# Mutating a minibinder against a Solanaceae exonuclease-domain protein

The target is a 3'-5' exonuclease domain-containing protein from Solanaceae, possibly just one domain of it: MVLQISIVNLKKENRRREKDFKYNESRWIYDPYNVYVDEHRILTVVTGNYKTVAKWIKEVQNTAPNSKHGFIFVTICVERDPDMSGQHWEIKDSEDYPYDLLQVCTGSHCLLYRLPFPKYDDDPIPKAMKDFFADPKVMVIGMKMRRIMHRLDADFDIKFTNPVDINILAELGLQRHDLDLRHYDLNRLSMTVLGKYWDVIRPEKPIAWFPREARWWRDPMNPEKIKYATVDPYLCFMVSSKILDGMDDTWYPEDFDDFLDKKKKKKSKSKNKRKKKF

The starting design is a helical minibinder of 71 residues: SVLDIARKFGMNIKIVFLLNARGIPYSDIVEFLEDERENRRNGRSSDSSRSSRKVREARRVFREILRDLRS

A model of the two together, with the target as the first chain:
Amino acid sequence: MVLQISIVNLKKENRRREKDFKYNESRWIYDPYNVYVDEHRILTVVTGNYKTVAKWIKEVQNTAPNSKHGFIFVTICVERDPDMSGQHWEIKDSEDYPYDLLQVCTGSHCLLYRLPFPKYDDDPIPKAMKDFFADPKVMVIGMKMRRIMHRLDADFDIKFTNPVDINILAELGLQRHDLDLRHYDLNRLSMTVLGKYWDVIRPEKPIAWFPREARWWRDPMNPEKIKYATVDPYLCFMVSSKILDGMDDTWYPEDFDDFLDKKKKKKSKSKNKRKKKF
Amino acid sequence: SVLDIARKFGMNIKIVFLLNARGIPYSDIVEFLEDERENRRNGRSSDSSRSSRKVREARRVFREILRDLRS
């Protein structure tokens, strides 16, 4: 048993609404999708437009005060388009290429940001996104975060104040020293944390991002690619959320526990409670 | 980093993160946790008269975080 993944193109679903939509300053330049992971619906926005990215970030910030953790966290993934290697011919084959896609997930919302070409495009990374990742109240979680951070800083001047590697988070949160969690891939980590049915069957060959005859800047990204590009940061989010929710006070040093026990005795005395928690 | 501090002191990463998110620099967090560990070895009495202003501030914020997490 594995996760069932499907996708619905919302522009096709809302074609009449789009046609009736009075145009305005191009603020809706994006491709919206519903991606389903079993019964879970993820609203995915695919865009290369920096104004759309800034708007998406601001919408996420508008929900931040309602976080039950007292902070907001997001998960990120990055990808390079193998078909874009020709656009990077000035870079030798043995060198790292800039990322072409930045995937951001929080809750049931996902952004697939088609990154500009750093050497050929003057389009800015929006200040709202840079400020969001640099905000100390935002935890940014991803797999192999050290490499991601290095490349995003070097190529796009994107800096993270509180980055977290998901494998290390799992190591600390699960306390399963018998498991080599640092080397788990995403599927194995998902099955370990979320349960054995949280497995994704992935294609054996890379999915082409665009049809061969497509004009990359005009044509929509392949829906099959959007599906898996959404699933990856979503699995990271669900894993991270489960780990963060499951952490308990026994992670604290014992003398902190003794301090908390003093406050617990005072509360139970004033409340006349028979309950006890340690 | 947040992870390095949490690992070194066996601390819940949410606590270390919230300390930093509330304005306590990483170096002050480390100093606070070192002081608490030393106090534990010396019999639990807080030596707050010897603690730096930065350590006292970090401790105050830590107690606020614990209170907020229990609500």
């Amino acid at each position: 048993m594995v996760l069932q993944i499907s996708i619905v193109n919302l522009k096709k679903e809302n074609r009449r609404r789009e046609k009736d939509f009075k145009y305005n300053e191009s603020r809706w330049i994006y491709d919206p999708y519903n991606v389903y992971v079993d019964e879970h619906r993820i609203l995915t926005v695919v865009t290369g437009n920096y104004k759309t990215v800034a708007k998406w970030i601001k919408e996420v910030q508008n929900t931040a005060p309602n976080s039950k953790h007292g902070f907001i966290f997001v998960t990120i993934c990055v990808e390079r388009d193998p078909d874009m290697s020709g656009q990077h011919w000035e870079i030798k084959d043995s060198e790292d290429y800039p990322y072409d896609l930045l995937q951001v997930c929080t809750g049931s919302h996902c952004l697939l940001y088609r990154l500009p070409f750093p050497k050929y495009d003057d389009d800015p990374i929006p200040k709202a996104m840079k400020d969001f990742f640099a905000d100390p109240k935002v935890m940014v979680i991803g797999m192999k975060m050290r490499r991601i951070m290095h490349r995003l800083d070097a190529d796009f001047d994107i800096k993270f104040t509180n980055p977290v590697d998901i494998n290390i988070l799992a190591e600390l949160g699960l306390q399963r020293h018998d498991l080599d969690l640092r080397h788990y891939d995403l599927n194995r980590l998902s099955m370990t944390v979320l349960g054995k049915y949280w497995d994704v069957i992935r294609p054996e060959k890379p999915i082409a991002w665009f049809p061969r005859e497509a004009r990359w800047w005009r044509d929509p990204m392949n829906p099959e690619k959007i599906k898996y590009a959404t699933v990856d940061p979503y699995l990271c989010f669900m894993v991270s959320s489960k780990i963060l929710d499951g952490m308990d006070d026994t992670w604290y040093p014992e003398d902190f526990d003794d301090f908390l026990d003093k406050k617990k005795k005072k509360k139970s005395k004033s409340k006349n409670k028979r309950k006890k928690k340690f | 980093s947040v992870l390095d501090i949490a690992r070194k002191f066996g601390m819940n990463i949410k606590i270390v993160f919230l300390l930093n998110a509330r304005g306590i620099p990483y170096s002050d967090i480390v100093e606070f946790l070192e002081d608490e560990r030393e106090n534990r070895r010396n019999g639990r009495s807080s030596d707050s008269s010897r603690s730096s202003r930065k350590v006292r501030e970090a401790r105050r914020v830590f107690r606020e975080i614990l209170r907020d997490l229990r609500s």

The target's site includes a hydrophobic patch of Phe71, Met139, Val164, Ile168, Leu244 and Met247. Polar residues such as His69, Asn162 and Asp165 accompany it, along with charged Arg146, Glu171 and Arg182 and a loop carrying Phe256. All structures and binding effects here are computed rather than measured, and may be mistaken.

## N20R

Problem: Binder Asn20, in helix 2, hydrogen-bonds to target Asn162. What does arginine do in its place?

Solution: It brings a large predicted loss, with no reliable placement on the target. Arginine is probably too long for a hydrogen bond suited to a short, neutral amide.

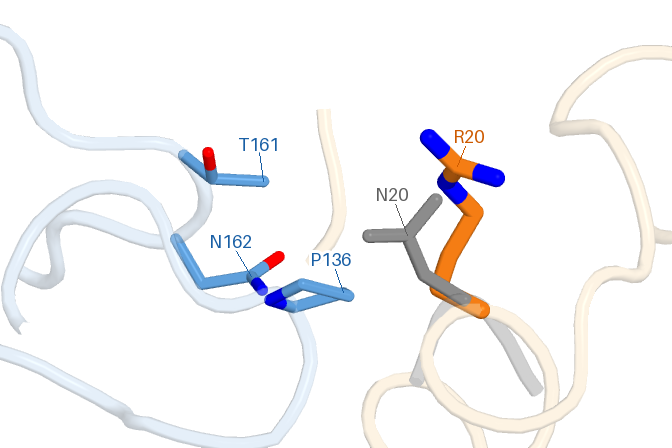
N20R beside target Pro136, Thr161 and Asn162, with the old side chain gray, the new one orange and target residues blue. Dashes in these pictures mark polar contacts in a single prediction; the text follows the consensus of the predictions, so the two can differ.

## L3R/R40Q/F62Q

Problem: Binder Leu3, in helix 1, rests on target Val164, Asp165 and Ile168. Binder Arg40 meets target Asp255, and binder Phe62 meets target Phe256. How does replacing all three fare?

Solution: The variant is a far poorer predicted binder, and its position is uncertain. Three contact points change together, so none can be singled out.

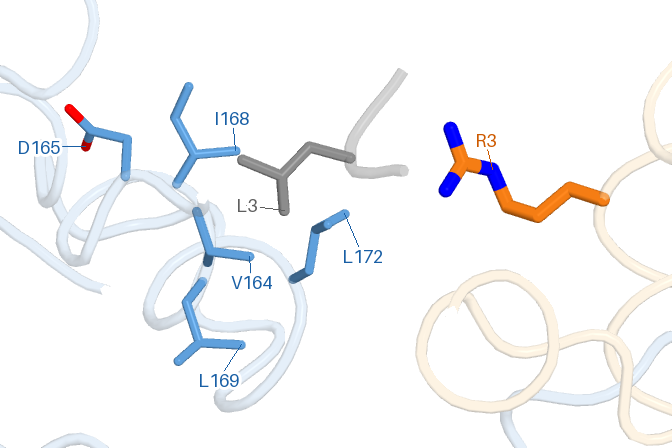
L3R, overlaid on the earlier pose, near target Val164, Asp165 and Ile168.

## N12S/K14R

Problem: Binder Asn12, in a loop, touches target Met247. Binder Lys14, in helix 2, lies against target Phe71 and Leu244 and hydrogen-bonds to the latter's backbone. What follows from serine and arginine here?

Solution: The predicted loss is large, and no dependable complex emerges. Arginine keeps the charge, but its broad tip may not fit where lysine does. Serine could also contribute.

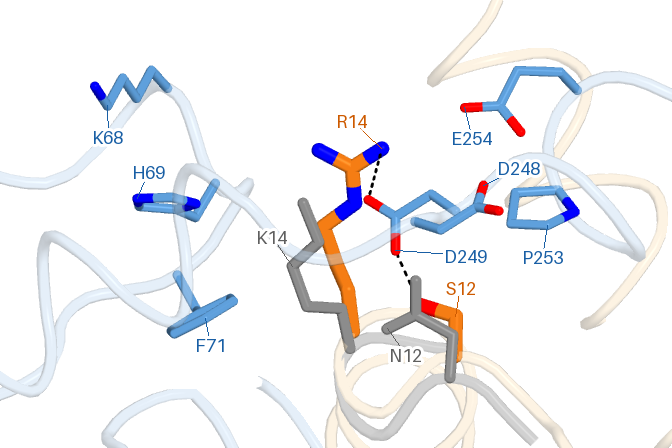
N12S/K14R near target His69, Phe71 and Asp248.

## I15N/L18M

Problem: In binder helix 2, Ile15 has no lasting target contact, while Leu18 touches target Phe71. How do asparagine and methionine compare?

Solution: They make a poorer predicted binder. Asn15 grazes target Thr250 and Trp251, and Met18 reaches target His69, Gly70 and Phe71. However, the binder shifts, and its Met11, Leu33 and Phe62 all leave target Phe256, which may outweigh the additions.

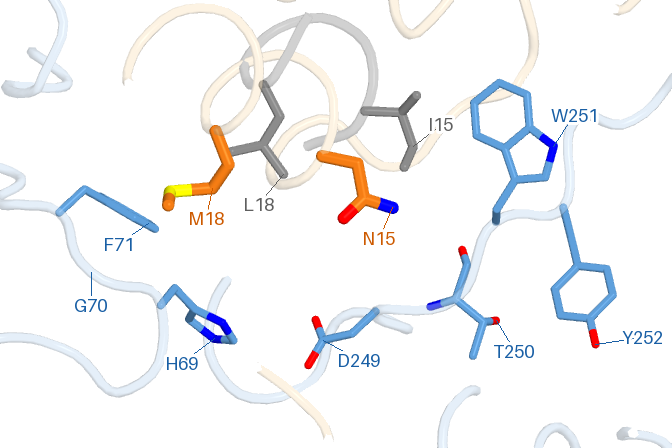
I15N/L18M near target His69, Phe71, Thr250 and Trp251.

## L3Y/R7D

Problem: Binder Leu3 sits against target Val164, Asp165 and Ile168. Binder Arg7, also in helix 1, forms a salt bridge with target Glu171, touches Leu172 and lies near the like-charged Arg182. What if they become tyrosine and aspartate?

Solution: A large predicted loss follows, without a trustworthy pose. Tyrosine may be too bulky, or aspartate too short to reach a partner.

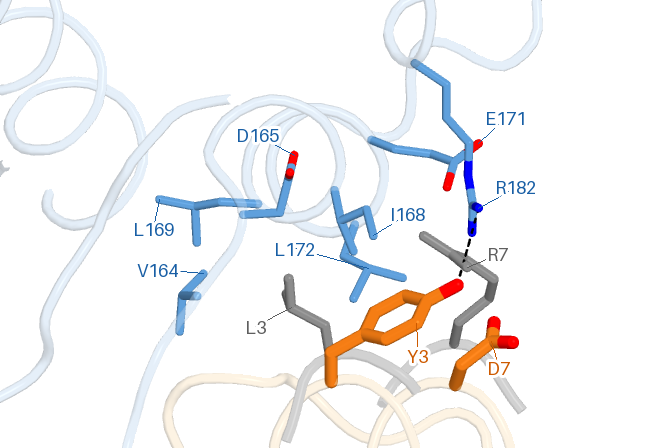
L3Y/R7D near target Val164, Ile168, Glu171 and Arg182.

## S1M/Y26H/L66I

Problem: Binder Ser1 makes no regular contact. Binder Tyr26, in helix 3, hydrogen-bonds to target Asn162 and the Thr161 backbone. Binder Leu66, in helix 4, touches target Tyr252 and Leu260. What do these three mutations do?

Solution: They give a predicted gain and become the best design so far. His26 keeps the bond to target Asn162 and leans on Thr161, Ile66 retains only target Tyr252, and Met1 has no settled partner. These contacts do not explain the gain.

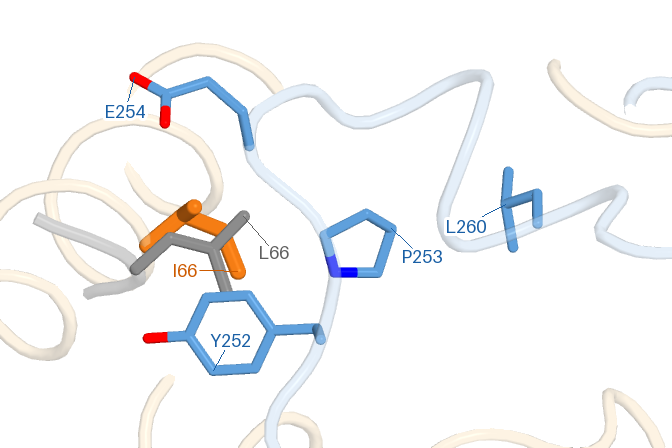
L66I near target Tyr252 and Leu260.

## R7E/I65V

Problem: In the best design so far, binder Arg7 lies near target Arg182, without its earlier salt bridge. Binder Ile65, in helix 4, has no stable target contact. How do glutamate and valine fare?

Solution: This variant is a better predicted binder, and both mutations are kept. Glu7 touches target Leu172 and pairs with Arg182, though it sits near the like-charged Glu171. Val65 stays unengaged. Binder Met1 and Glu36 gain target Pro163 and Phe259 respectively, while binder Lys14 loses target His69 and binder Phe32 loses target Phe256. Turning repulsion into a salt bridge plausibly helps, although R7E is not tested alone.

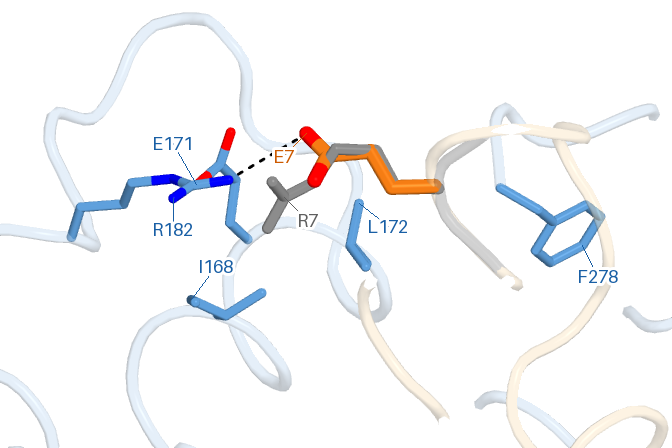
R7E near target Glu171, Leu172 and Arg182.

## F62Y

Problem: Binder Phe62, in helix 4, now has no consistent target contact. Does adding a hydroxyl matter?

Solution: It does, giving a predicted loss. Tyr62 only brushes target Asp257, and the pose moves. Binder Lys14 regains target His69, but binder Glu36 loses target Phe259. The hydroxyl may disturb how the helices sit.

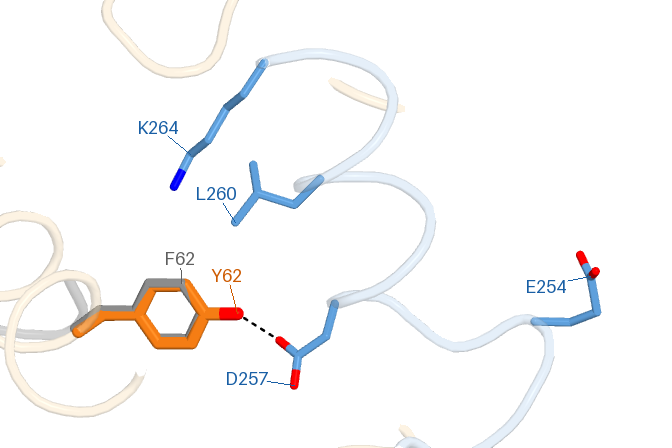
F62Y near target Glu254, Asp257 and Leu260.

## G10M/I13V/F17M

Problem: Binder Gly10 is a loop residue without a regular partner. In helix 2, binder Ile13 touches target Leu169 and Met247, and binder Phe17 contacts target Phe71, Lys137, Val138, Met139 and Asn162. What happens when all three change?

Solution: The result is a much poorer predicted binder that cannot be placed with confidence. Valine and methionine may underfill the hydrophobic patch, or losing glycine may strain the loop.

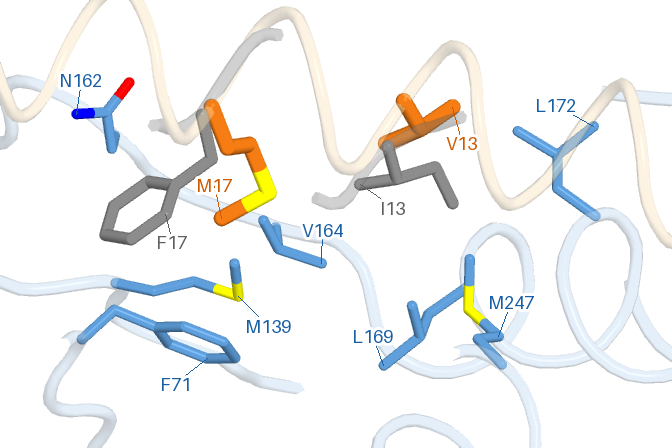
I13V/F17M, overlaid on the earlier pose, near target Phe71, Met139, Leu169 and Met247.

## S45P

Problem: Binder Ser45 lies in a loop with no persistent target contact. What is the effect of proline?

Solution: Predicted binding is essentially unchanged, and serine stays. Pro45 also finds no partner, so stiffening this spot seems to matter little.

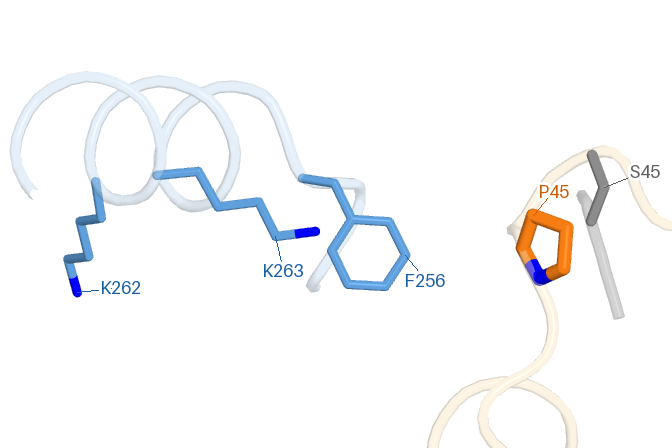
S45P with target Phe256, Lys262 and Lys263.

## L3Y/E36M

Problem: Binder Leu3 still meets target Val164, Asp165 and Ile168, and binder Glu36, in helix 3, touches target Phe259. How do tyrosine and methionine fare together?

Solution: The pair is a predicted loss. Tyr3 keeps target Val164 and Ile168 but trades Asp165 for Pro163, while Met36 touches target Phe256 and Phe259. Both Tyr3 variants lose, suggesting that a ring suits this spot poorly, though neither isolates it.

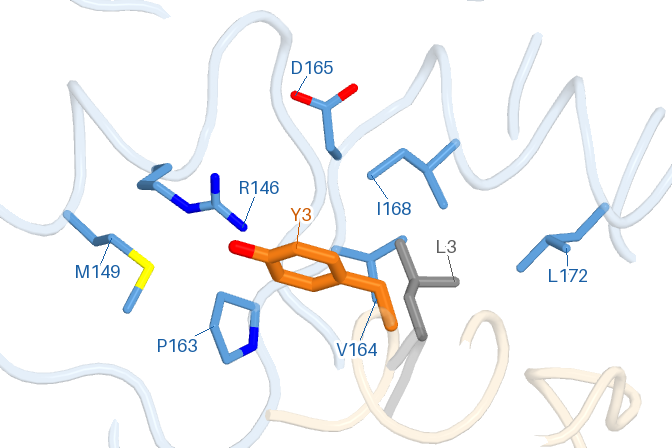
L3Y near target Pro163, Val164, Asp165 and Ile168.

## L3Q

Problem: Binder Leu3 has the same target neighbors, Val164, Asp165 and Ile168. What does glutamine alone do?

Solution: It yields a better predicted binder and is carried forward. Gln3 hydrogen-bonds to the backbone of target Asp165 while still touching Ile168. Binder Met1 gains target Arg146 and Met149, binder Lys14 bonds to target His69 again, and binder Val2 loses target Asn162. Glutamine probably suits this spot by satisfying a backbone group that leucine cannot.

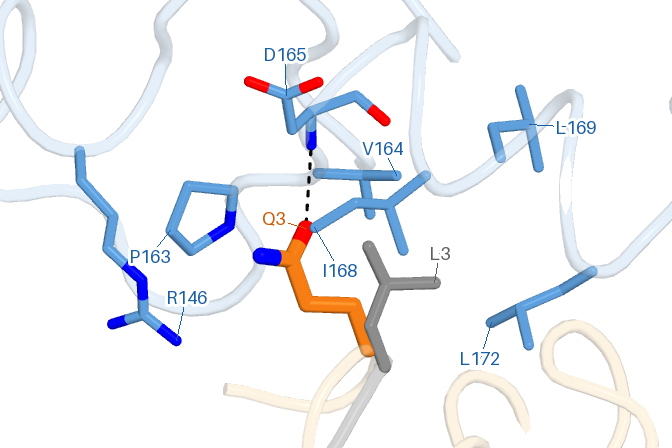
L3Q near target Val164, Asp165 and Ile168.

## K14E/E36F

Problem: Binder Lys14 hydrogen-bonds to target His69 and the Leu244 backbone, and also lies against Phe71 and Met247. Binder Glu36 currently lacks a steady partner. What do glutamate and phenylalanine bring?

Solution: They bring a large predicted loss and no credible docking. Glutamate cannot donate hydrogen bonds as lysine does, making it the likelier cause, though E36F may share responsibility.

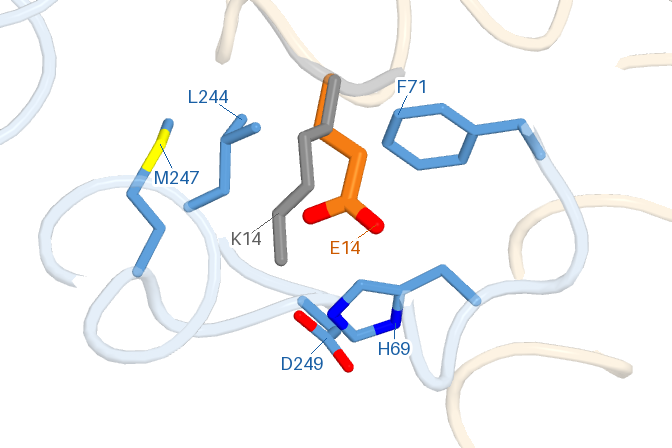
K14E, overlaid on the earlier pose, near target His69, Phe71, Leu244 and Met247.

## N20D/L69A

Problem: Binder Asn20 hydrogen-bonds to target Asn162, and binder Leu69, in helix 4, skims target His69. How do aspartate and alanine compare?

Solution: The variant is a far poorer predicted binder. Asp20 still bonds to target Asn162, but binder His26 loses both that residue and Thr161, and Ala69 has no lasting contact. Binder Asn12 gains target Met247, and binder Arg70 gains target Tyr252. A charge at position 20 may upset the network around target Asn162, though L69A is not ruled out.

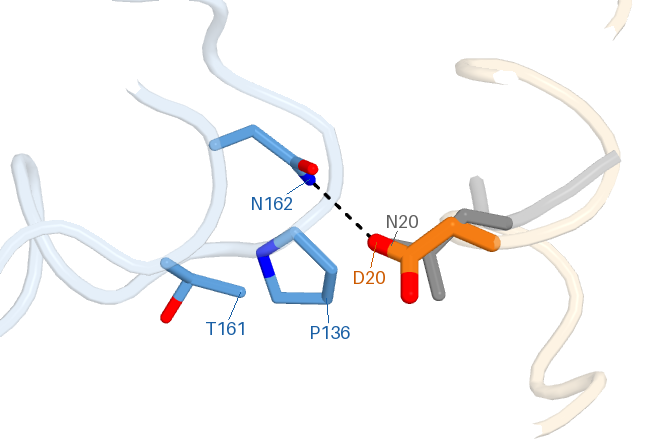
N20D near target Pro136, Thr161 and Asn162.

## I13K

Problem: Binder Ile13 nestles against target Val164 and Met247. What does lysine do here?

Solution: This single mutation causes a large predicted loss and leaves the pose unresolved. Burying a charge among hydrophobic side chains is the likely cost.

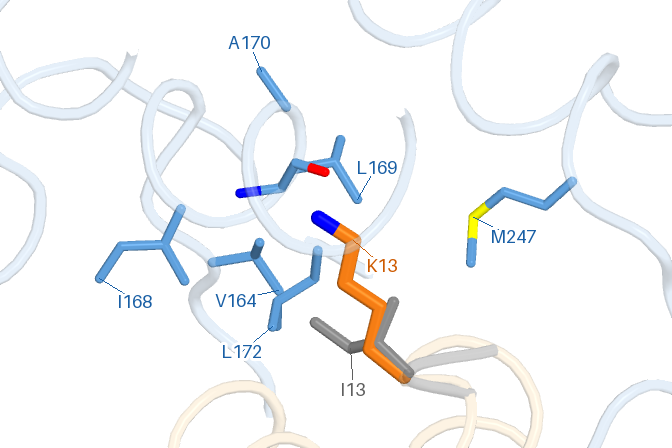
I13K, overlaid on the earlier pose, near target Val164, Leu169 and Met247.

## The final design

The best design overall carries S1M/L3Q/R7E/Y26H/I65V/L66I and is a far better predicted binder than the start, with a confidently modelled interface: MVQDIAEKFGMNIKIVFLLNARGIPHSDIVEFLEDERENRRNGRSSDSSRSSRKVREARRVFREVIRDLRS

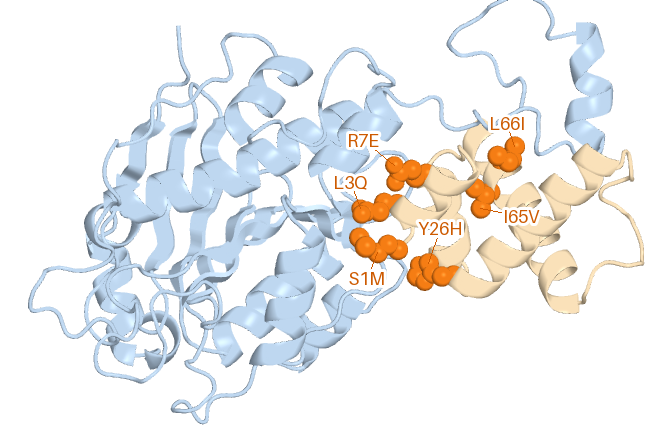
The final complex, with the target pale blue, the binder pale orange and side chains that differ from the start as orange spheres.

## What this target wants

The predictions favor a hydrophobic center on binder helix 2, with Ile13 against target Val164 and Met247, and Phe17 against target Phe71 and Met139. Beside them, binder Lys14 offers a slender chain for packing and an amine for target His69 and the Leu244 backbone. Binder Asn20 and His26 supply compact hydrogen-bonding groups for target Asn162.

Along helix 1, the models favor polar partners: binder Gln3 for the target Asp165 backbone, Asp4 for target Arg146 and Glu7 for target Arg182. Nonpolar contacts complete the interface, with binder Met1 on target Met149 and Pro163, binder Ile15 on target Trp251, and binder Met11 and Leu33 on target Phe256.

Single mutations argue against lysine at binder position 13, arginine at 20 and tyrosine at 62. Combined mutations suggest, less firmly, avoiding arginine or tyrosine at 3, aspartate at 7 or 20, replacements for Lys14, and smaller side chains at 13 and 17.